Fitting an antibody to a Fusobacterium head decoration protein

How does a binder grip a surface where charged side chains, greasy patches and exposed backbone lie side by side? Every polar group it covers gives up water and needs a partner in return. That is the problem posed by this head decoration protein from Fusobacterium, and our binder is an antibody Fv.

Target sequence: MSNNVKFTNQEKQIFYGNYPLISEALVVKTAVKEGDVIGVDTSGNYGKYDEVTYTTPYAIAYEAGEVDKSCSCILTAYLMESFVLLPETADKKLKLKQELRKISLFLK

Starting design: VH: EVQLVESGGGLVQPGGSLRLSCAASGFTVSFGRMHWVRQAPGKGLEWVASINVDRGRIYYADSVKGRFTISADTSKNTAYLQMNSLRAEDTAVYYCARTQSSEGLKYWGQGTLVTVSS VL: DIQMTQSPSSLSASVGDRVTITCRASQSIFFFLAWYQQKPGKAPKLLIYSATNLLSGVPSRFSGSRSGTDFTLTISSLQPEDFATYYCQQKLLYPRTFGQGTKVEIK

Modelled complex:
């Protein structure tokens, strides 16, 4: 049988309101996918947010980014929560959403 | 190294259907975004549809919504555009294109012609 | 939807000329703009991304700039291979939209 993954014909909104968007191109030290939270490590380097290395939330990847390449990121916005790749664990998700709110990334 | 090869174009009557294929090599279609962009004879570029396989996010131009379906088969590393209820204004060269990162439409195929005529 | 109004629609120029093409967005798109070159019978080629960033391998005579919602592609000294049609594209929102194109012809 095919390993084919078929996608439904649907359009998903990215922004939920008109908000002054601030964006920045960031060089990332890890590969990131569209919607990943970007974190900062203790040396000021950017990468995929985690609880080990890139522990300080900073931005959302608007487009995918390759290692050591520029990634288009959103620093402030009214974003649909479904656009952002959040942790699956309820406690971690809530904590990260609260941190993102502090940096003007408002998820609905 | 990256190659995109479109196929499936041809002549079709109004109301008919065609399926375009975009065979990819040098990358996995599940990474980044795959796009269809068309150009009517003597006209400019028009974005048609985009898919991010990994995120399951799909978008269509209003002119094709409800009639066209973009999809991908990761086992064949191929993107598709199913075109139904074709109209004369759908006549164009259809390009497959790819966004790997923030650089936009960096990679393009050579296009396949679709002619919708009675 | 974001409309991209490109001007001029065509221009005639000589080798060595400085050529300027403009593109105006109907609302703020920040730096989410790309410029493409297309020669007859060929697929478009990406030149500039993020409004001002020259893609690797593109000659340095090409440059991009932004002032608010106005974007400019400049060719500092036109070469024979630069006679083509140029398109801008906004990359902030869906639907993605292109400008109408600017055909640069030999005088």
């Amino acid at each position: 049988m095919s390993n084919n993954v078929k996608f439904t014909n649907q359009e998903k909104q990215i922004f939920y309101g008109n908000y002054p968007l601030i964006s920045e191109a960031l060089v990332v030290k890890t590969a990131v996918k569209e919607g990943d939270v970007i974190g900062v490590d203790t040396s000021g380097n950017y990468g995929k947010y985690d609880e080990v290395t890139y522990t300080t939330p900073y931005a959302i990847a608007y487009e995918a980014g390759e290692v050591d390449k520029s990634c288009s990121c959103i620093l402030t916005a009214y974003l649909m929560e479904s656009f952002v790749l959040l942790p699956e664990t309820a406690d971690k998700k809530l904590k990260l959403k609260q941190e993102l709110r502090k940096i003007s990334l408002f998820l609905k | 190294e990256v190659q995109l090869v479109e196929s499936g174009g041809g002549l079709v009557q109004p109301g008919g259907s065609l399926r375009l294929s975009c065979a990819a090599s040098g990358f996995t279609v599940s990474f980044g975004r795959m796009h269809w962009v068309r150009q009517a004879p003597g006209k400019g570029l028009e974005w048609v549809a985009s898919i991010n396989v990994d995120r399951g996010r799909i978008y269509y131009a209003d002119s094709v919504k409800g009639r066209f379906t973009i999809s991908a088969d990761t086992s064949k590393n191929t993107a598709y555009l199913q075109m139904n209820s074709l109209r004369a204004e759908d006549t164009a060269v259809y390009y497959c294109a790819r966004t790997q990162s923030s650089e936009g439409l960096k990679y393009w195929g050579q296009g396949t012609l679709v002619t919708v005529s009675s | 939807d974001i409309q991209m109004t490109q001007s001029p629609s065509s221009l005639s120029a000589s080798v060595g000329d400085r050529v300027t093409i403009t593109c105006r967005a109907s609302q703020s798109i920040f730096f989410f703009l790309a410029w493409y070159q297309q020669k007859p019978g060929k697929a478009p080629k990406l030149l500039i991304y993020s409004a001002t960033n020259l893609l690797s391998g593109v000659p340095s005579r090409f440059s991009g700039s932004r002032s608010g919602t106005d974007f400019t592609l400049t060719i500092s000294s036109l070469q024979p291979e630069d006679f083509a049609t140029y398109y801008c594209q906004q990359k902030l929102l869906y639907p993605r939209t292109f400008g109408q194109g600017t055909k640069v012809e030999i005088k």

Numbering is sequential along each chain. Binder residues are marked heavy or light, and unmarked residues are the target's. All structures and binding changes here are computed, and none is confirmed by measurement. Each trial edits the best design so far, called the template.

Trial 1. Heavy Y59, in CDR-H2, lies against E11 and K12 and hydrogen-bonds to the K12 backbone. After heavy Y59L, does the binder bind more or less avidly?

Result: Less avidly, the prediction says. Leucine touches only K12, the pose shifts, and heavy R57 loses its own bond to that backbone. The tyrosine probably helps seat this loop. The template stays.

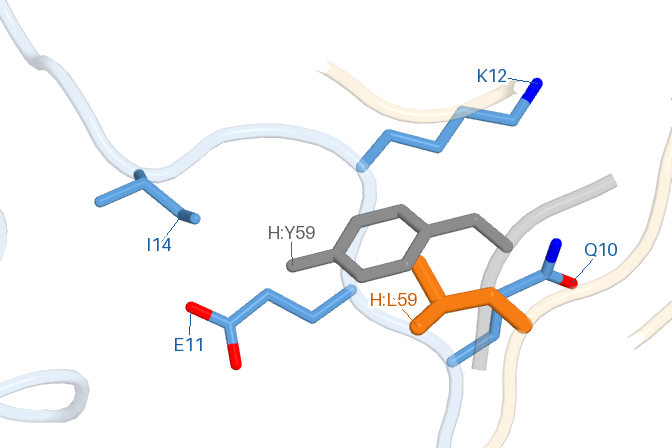
Heavy Y59L beside E11 and K12, with the old side chain gray, the new one orange and target residues blue. In every panel, a dashed line is a polar contact in that particular model; a bond that most other predictions lack is treated as absent in the text.

Trial 2. Heavy Q100, in CDR-H3, touches and hydrogen-bonds to E66. What does heavy Q100L do to affinity?

Result: Nothing meaningful; predicted affinity holds steady. Leucine rests on A64 and E66, and heavy S101 gains a backbone bond to A64, while salt bridges to K33 and E34 are lost. The gains and losses may cancel, and the edit is dropped.

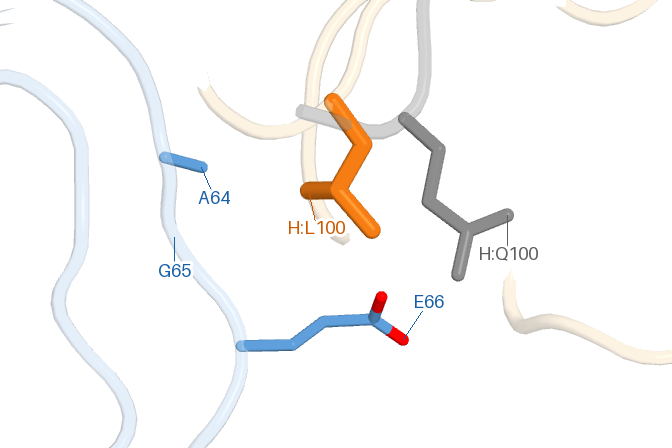
Heavy Q100L near A64, G65 and E66.

Trial 3. Heavy R33 forms a salt bridge with E34, and light K91 with E63. Light F31 covers S23, E24 and S72. Would you rate heavy R33S, light F31Y and light K91Y together as positive, negative or null?

Result: Strongly negative, by prediction. The variant cannot be placed reliably on the target. Depriving the glutamates of their positive partners is a plausible cause, but no edit is isolated. We keep the template.

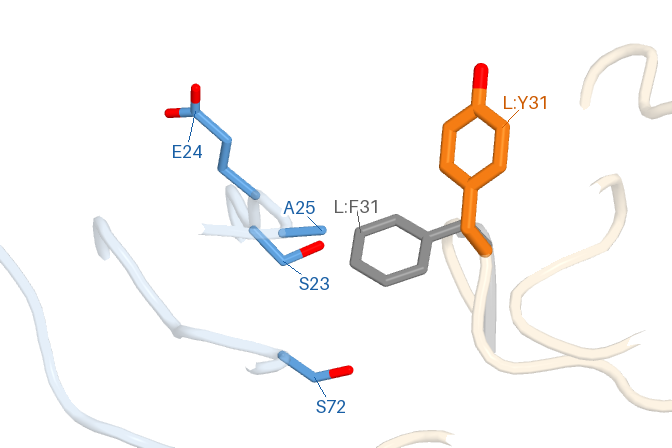
Light F31Y laid onto the earlier pose, near S23, E24 and S72.

Trial 4. Light F30, in CDR-L1, leans on L21. Is binding with light F30D stronger or weaker?

Result: Stronger, as modelled. Aspartate hydrogen-bonds to both the backbone and side chain of S23. A short acceptor seems to suit this strand better than a ring that cannot supply such bonds. This becomes the template.

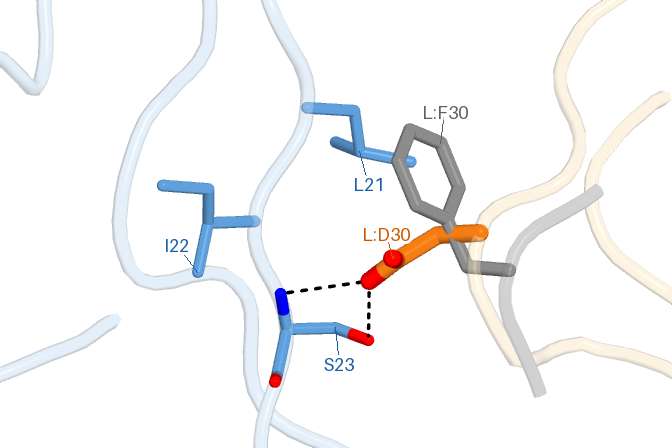
Light F30D beside L21, I22 and S23.

Trial 5. In CDR-H3, heavy Q100 bonds to E66, heavy S102 bonds to S70 and lies along C71 and S72, and heavy L105 has no lasting contact. After heavy Q100A, S102D and L105S, is binding more or less avid?

Result: More avid, it is predicted. Heavy D102 keeps the S70 bonds and adds bonds to the side chain and backbone of S72. Heavy A100 only grazes A64 and E66, and heavy S105 stays clear. The added bonds may outweigh the aspartate's closeness to E63 and the loss of light K91's bridge to that glutamate, though credit belongs to the group. All three edits carry forward.

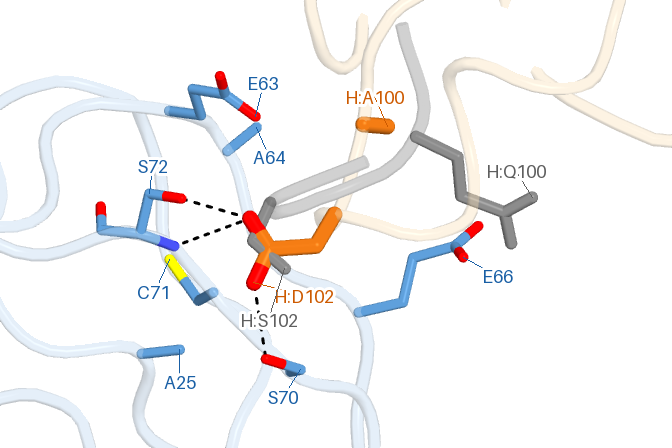
Heavy S102D and Q100A among E63, A64, E66, S70 and S72.

Trial 6. Heavy R55 bonds to the backbones of E34, S82 and F83 and touches L85. Light D30 holds S23, and light L93 meets F15. What do heavy R55M, light D30Q and light L93V do to affinity?

Result: They lower predicted affinity sharply. Methionine keeps only the L85 contact, glutamine bonds to the L21 backbone instead of S23, and valine loses F15. Methionine cannot replace arginine's hydrogen-bond donors, but any of these losses could matter. None is kept.

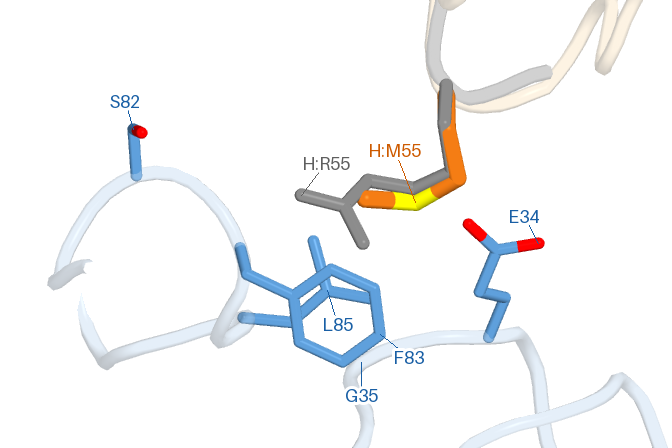
Heavy R55M near E34, S82, F83 and L85.

Trial 7. Heavy N52 hydrogen-bonds to E34, and light D30 to S23. Light L92 nestles among F15, L21 and Y62, with a backbone bond to Y62. Are heavy N52D, light D30V and light L92I positive, negative or null?

Result: Strongly negative in the prediction, with no dependable pose. Aspartate would face an acid, valine has no polar side chain for S23, and isoleucine branches differently from leucine. We cannot apportion the blame, and the template stands.

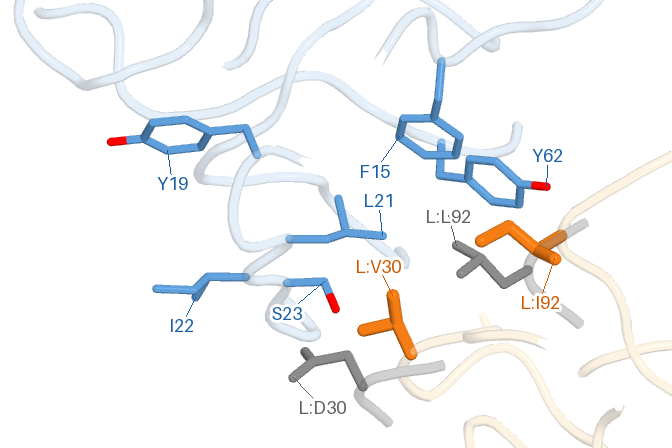
Light L92I and D30V near F15, L21, S23 and Y62.

Trial 8. Heavy T99, in CDR-H3, has no regular contact with the target. Is binding with heavy T99S stronger or weaker?

Result: Neither; the two are predicted to be about equal. Serine just brushes E63, and the missing methyl group seems to matter little. The template is unchanged.

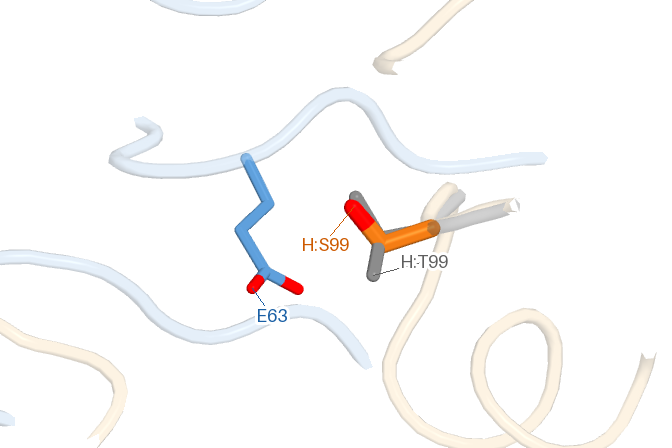
Heavy T99S near E63.

Trial 9. Heavy F31, in CDR-H1, covers A64, G65 and E66. Heavy D54 pairs with K33, while light S28 makes no steady contact. After heavy F31R, heavy D54N and light S28D, is binding more or less avid?

Result: Far less avid, as computed. None of the new side chains holds the target, and CDR-H3 loses bonds to A64 and E66. Giving up both a flat nonpolar surface and a charge pair probably explains it. The edits are discarded.

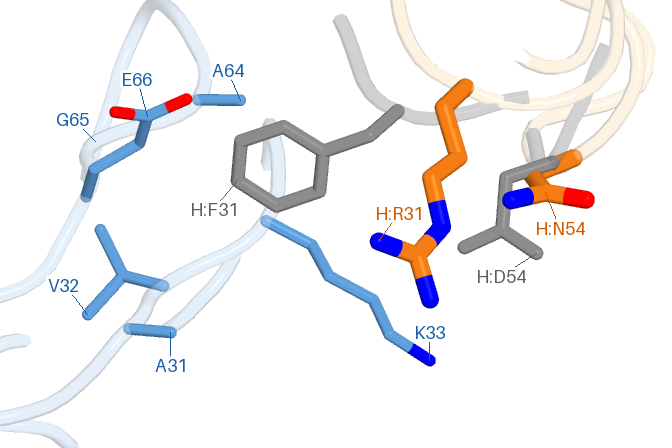
Heavy F31R and D54N near K33, A64, G65 and E66.

Trial 10. Heavy N52, in CDR-H2, offers its amide to E34. What does heavy N52K do to affinity?

Result: It lowers predicted affinity greatly. Lysine touches E34 without forming a salt bridge, the pose shifts, and heavy F31 leaves A64, G65 and E66. The side chain is probably too long here, despite its complementary charge. Asparagine stays.

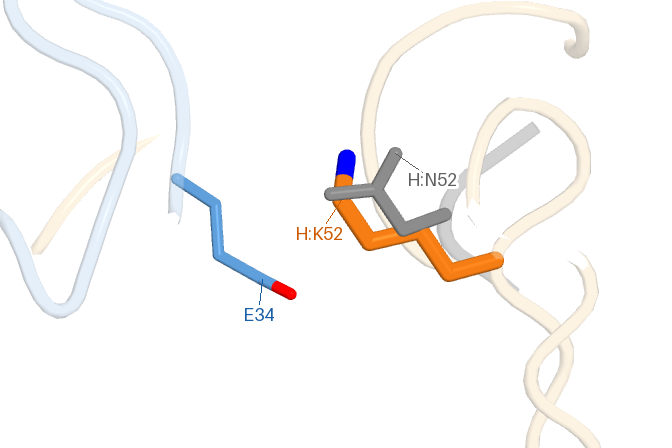
Heavy N52K beside E34.

Trial 11. Heavy S101 bonds to the backbones of A64 and E66 and touches K69. Is heavy S101R positive, negative or null?

Result: Negative, the prediction suggests. Arginine bridges to E66, but the backbone bonds go, as does heavy R98's bridge to E66. It seems to displace an existing partner while spoiling a close fit. The template remains.

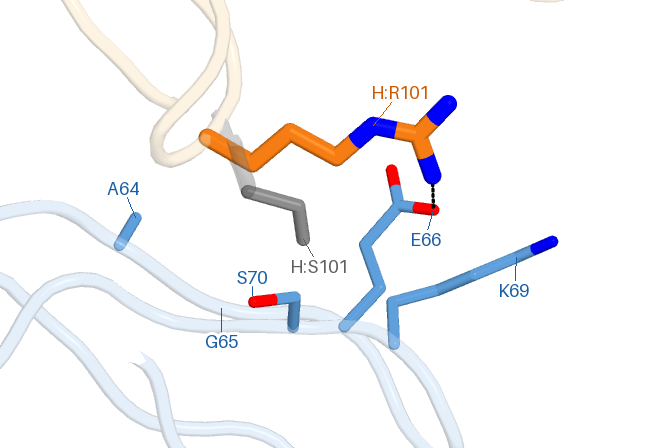
Heavy S101R among A64, E66 and K69.

Trial 12. Heavy T99 and heavy G104 have no persistent contacts, while light F32 touches L21, S23, Y62, S72 and I74. With heavy T99S, heavy G104S and light F32L, is binding stronger or weaker?

Result: Stronger, by prediction. The serines skim E63 and E66, and leucine retains only S23 and Y62. Farther away, heavy V53 and heavy A72 engage V5, and heavy I58 meets F7. The local contacts do not explain the gain, though a subtle reseating might. Heavy T99S was neutral alone, which points to the other edits or the combination. All three enter the template.

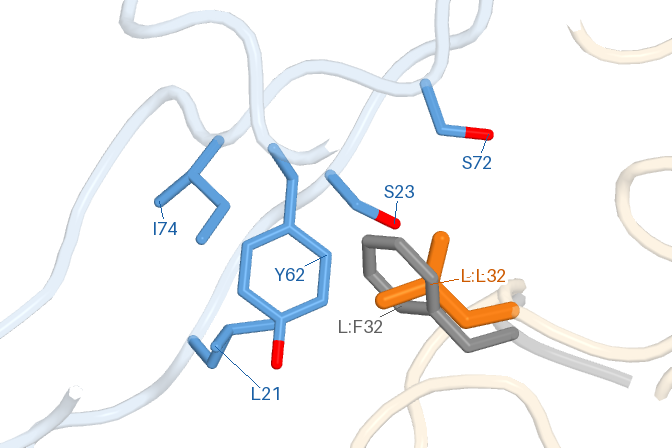
Light F32L near L21, S23, Y62, S72 and I74.

Trial 13. Heavy R55 bonds to the E34, S82 and F83 backbones, heavy A100 makes a backbone bond with E66, and light F31 grazes S23. After heavy R55F, heavy A100I and light F31Y, is binding more or less avid?

Result: Much less avid, it is predicted. Phenylalanine keeps only L85, isoleucine rests on A64 and E66 without the backbone bond, and tyrosine changes little. As with methionine earlier, the missing arginine donors are a likely cause, though again not isolated. We keep the template.

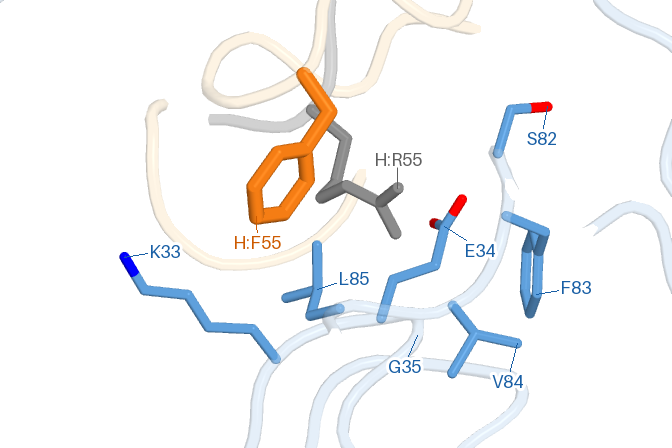
Heavy R55F near E34, S82, F83 and L85.

Trial 14. Heavy N52 bonds to E34, heavy Y59 holds E11 and K12, and light S50, in CDR-L2, scarcely reaches A25 and S72. What do heavy N52D, heavy Y59G and light S50F do to affinity?

Result: Nothing meaningful; predicted affinity holds steady. Aspartate sits near the like charge of E34, glycine only skims E11, and phenylalanine spreads over S23, E24, A25 and S72. That new surface may offset the losses, so neither heavy N52 nor heavy Y59 appears indispensable. The edits are not adopted.

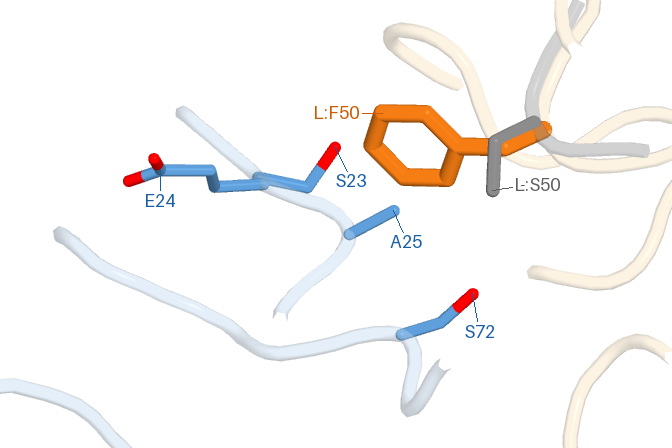
Light S50F near S23, E24, A25 and S72.

Trial 15. Light L92, in CDR-L3, sits among F15, L21 and Y62, with a backbone bond to Y62. Is light L92N positive, negative or null?

Result: Strongly negative, as computed, and no trustworthy pose emerges. Asparagine is close to leucine in size, so the likely trouble is a polar amide on a greasy patch. Leucine stays.

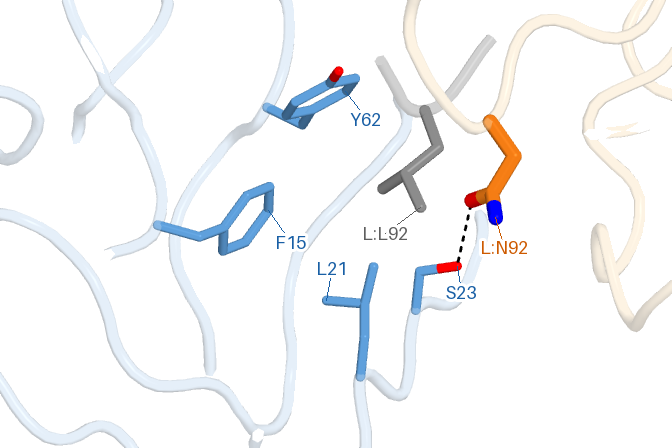
Light L92N near F15, L21 and Y62.

The best design overall is the template from trial 12. It carries heavy T99S, Q100A, S102D, G104S and L105S, with light F30D and F32L. It is predicted to bind far better than the start, through a confidently modelled interface.

Final design: VH: EVQLVESGGGLVQPGGSLRLSCAASGFTVSFGRMHWVRQAPGKGLEWVASINVDRGRIYYADSVKGRFTISADTSKNTAYLQMNSLRAEDTAVYYCARSASDESSKYWGQGTLVTVSS VL: DIQMTQSPSSLSASVGDRVTITCRASQSIDFLLAWYQQKPGKAPKLLIYSATNLLSGVPSRFSGSRSGTDFTLTISSLQPEDFATYYCQQKLLYPRTFGQGTKVEIK

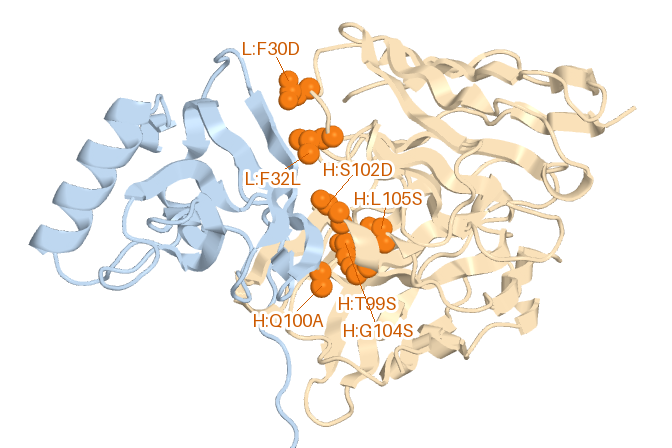
The final complex, with the target pale blue, the binder pale orange and side chains that differ from the start as orange spheres.

So what does this target want? The predictions favor short polar side chains along its strands: aspartate at light 30 for S23, serine at heavy 101 near E66 and, on evidence from grouped edits, aspartate at heavy 102 for S70 and S72. They favor leucine at light 92 against F15, L21 and Y62, and tyrosine over leucine at heavy 59.

Grouped edits also suggest keeping the ring of heavy F31 over A64 and G65, and the donors of heavy R55 for the E34, S82 and F83 backbones. The same holds for the charge pairs of heavy R33 with E34, heavy D54 with K33, and light K91 with E63.

The predictions argue against a polar side chain at light 92, against trading backbone hydrogen bonds for nonpolar bulk, and against long positive side chains at heavy 52 or 101, even with a glutamate close by.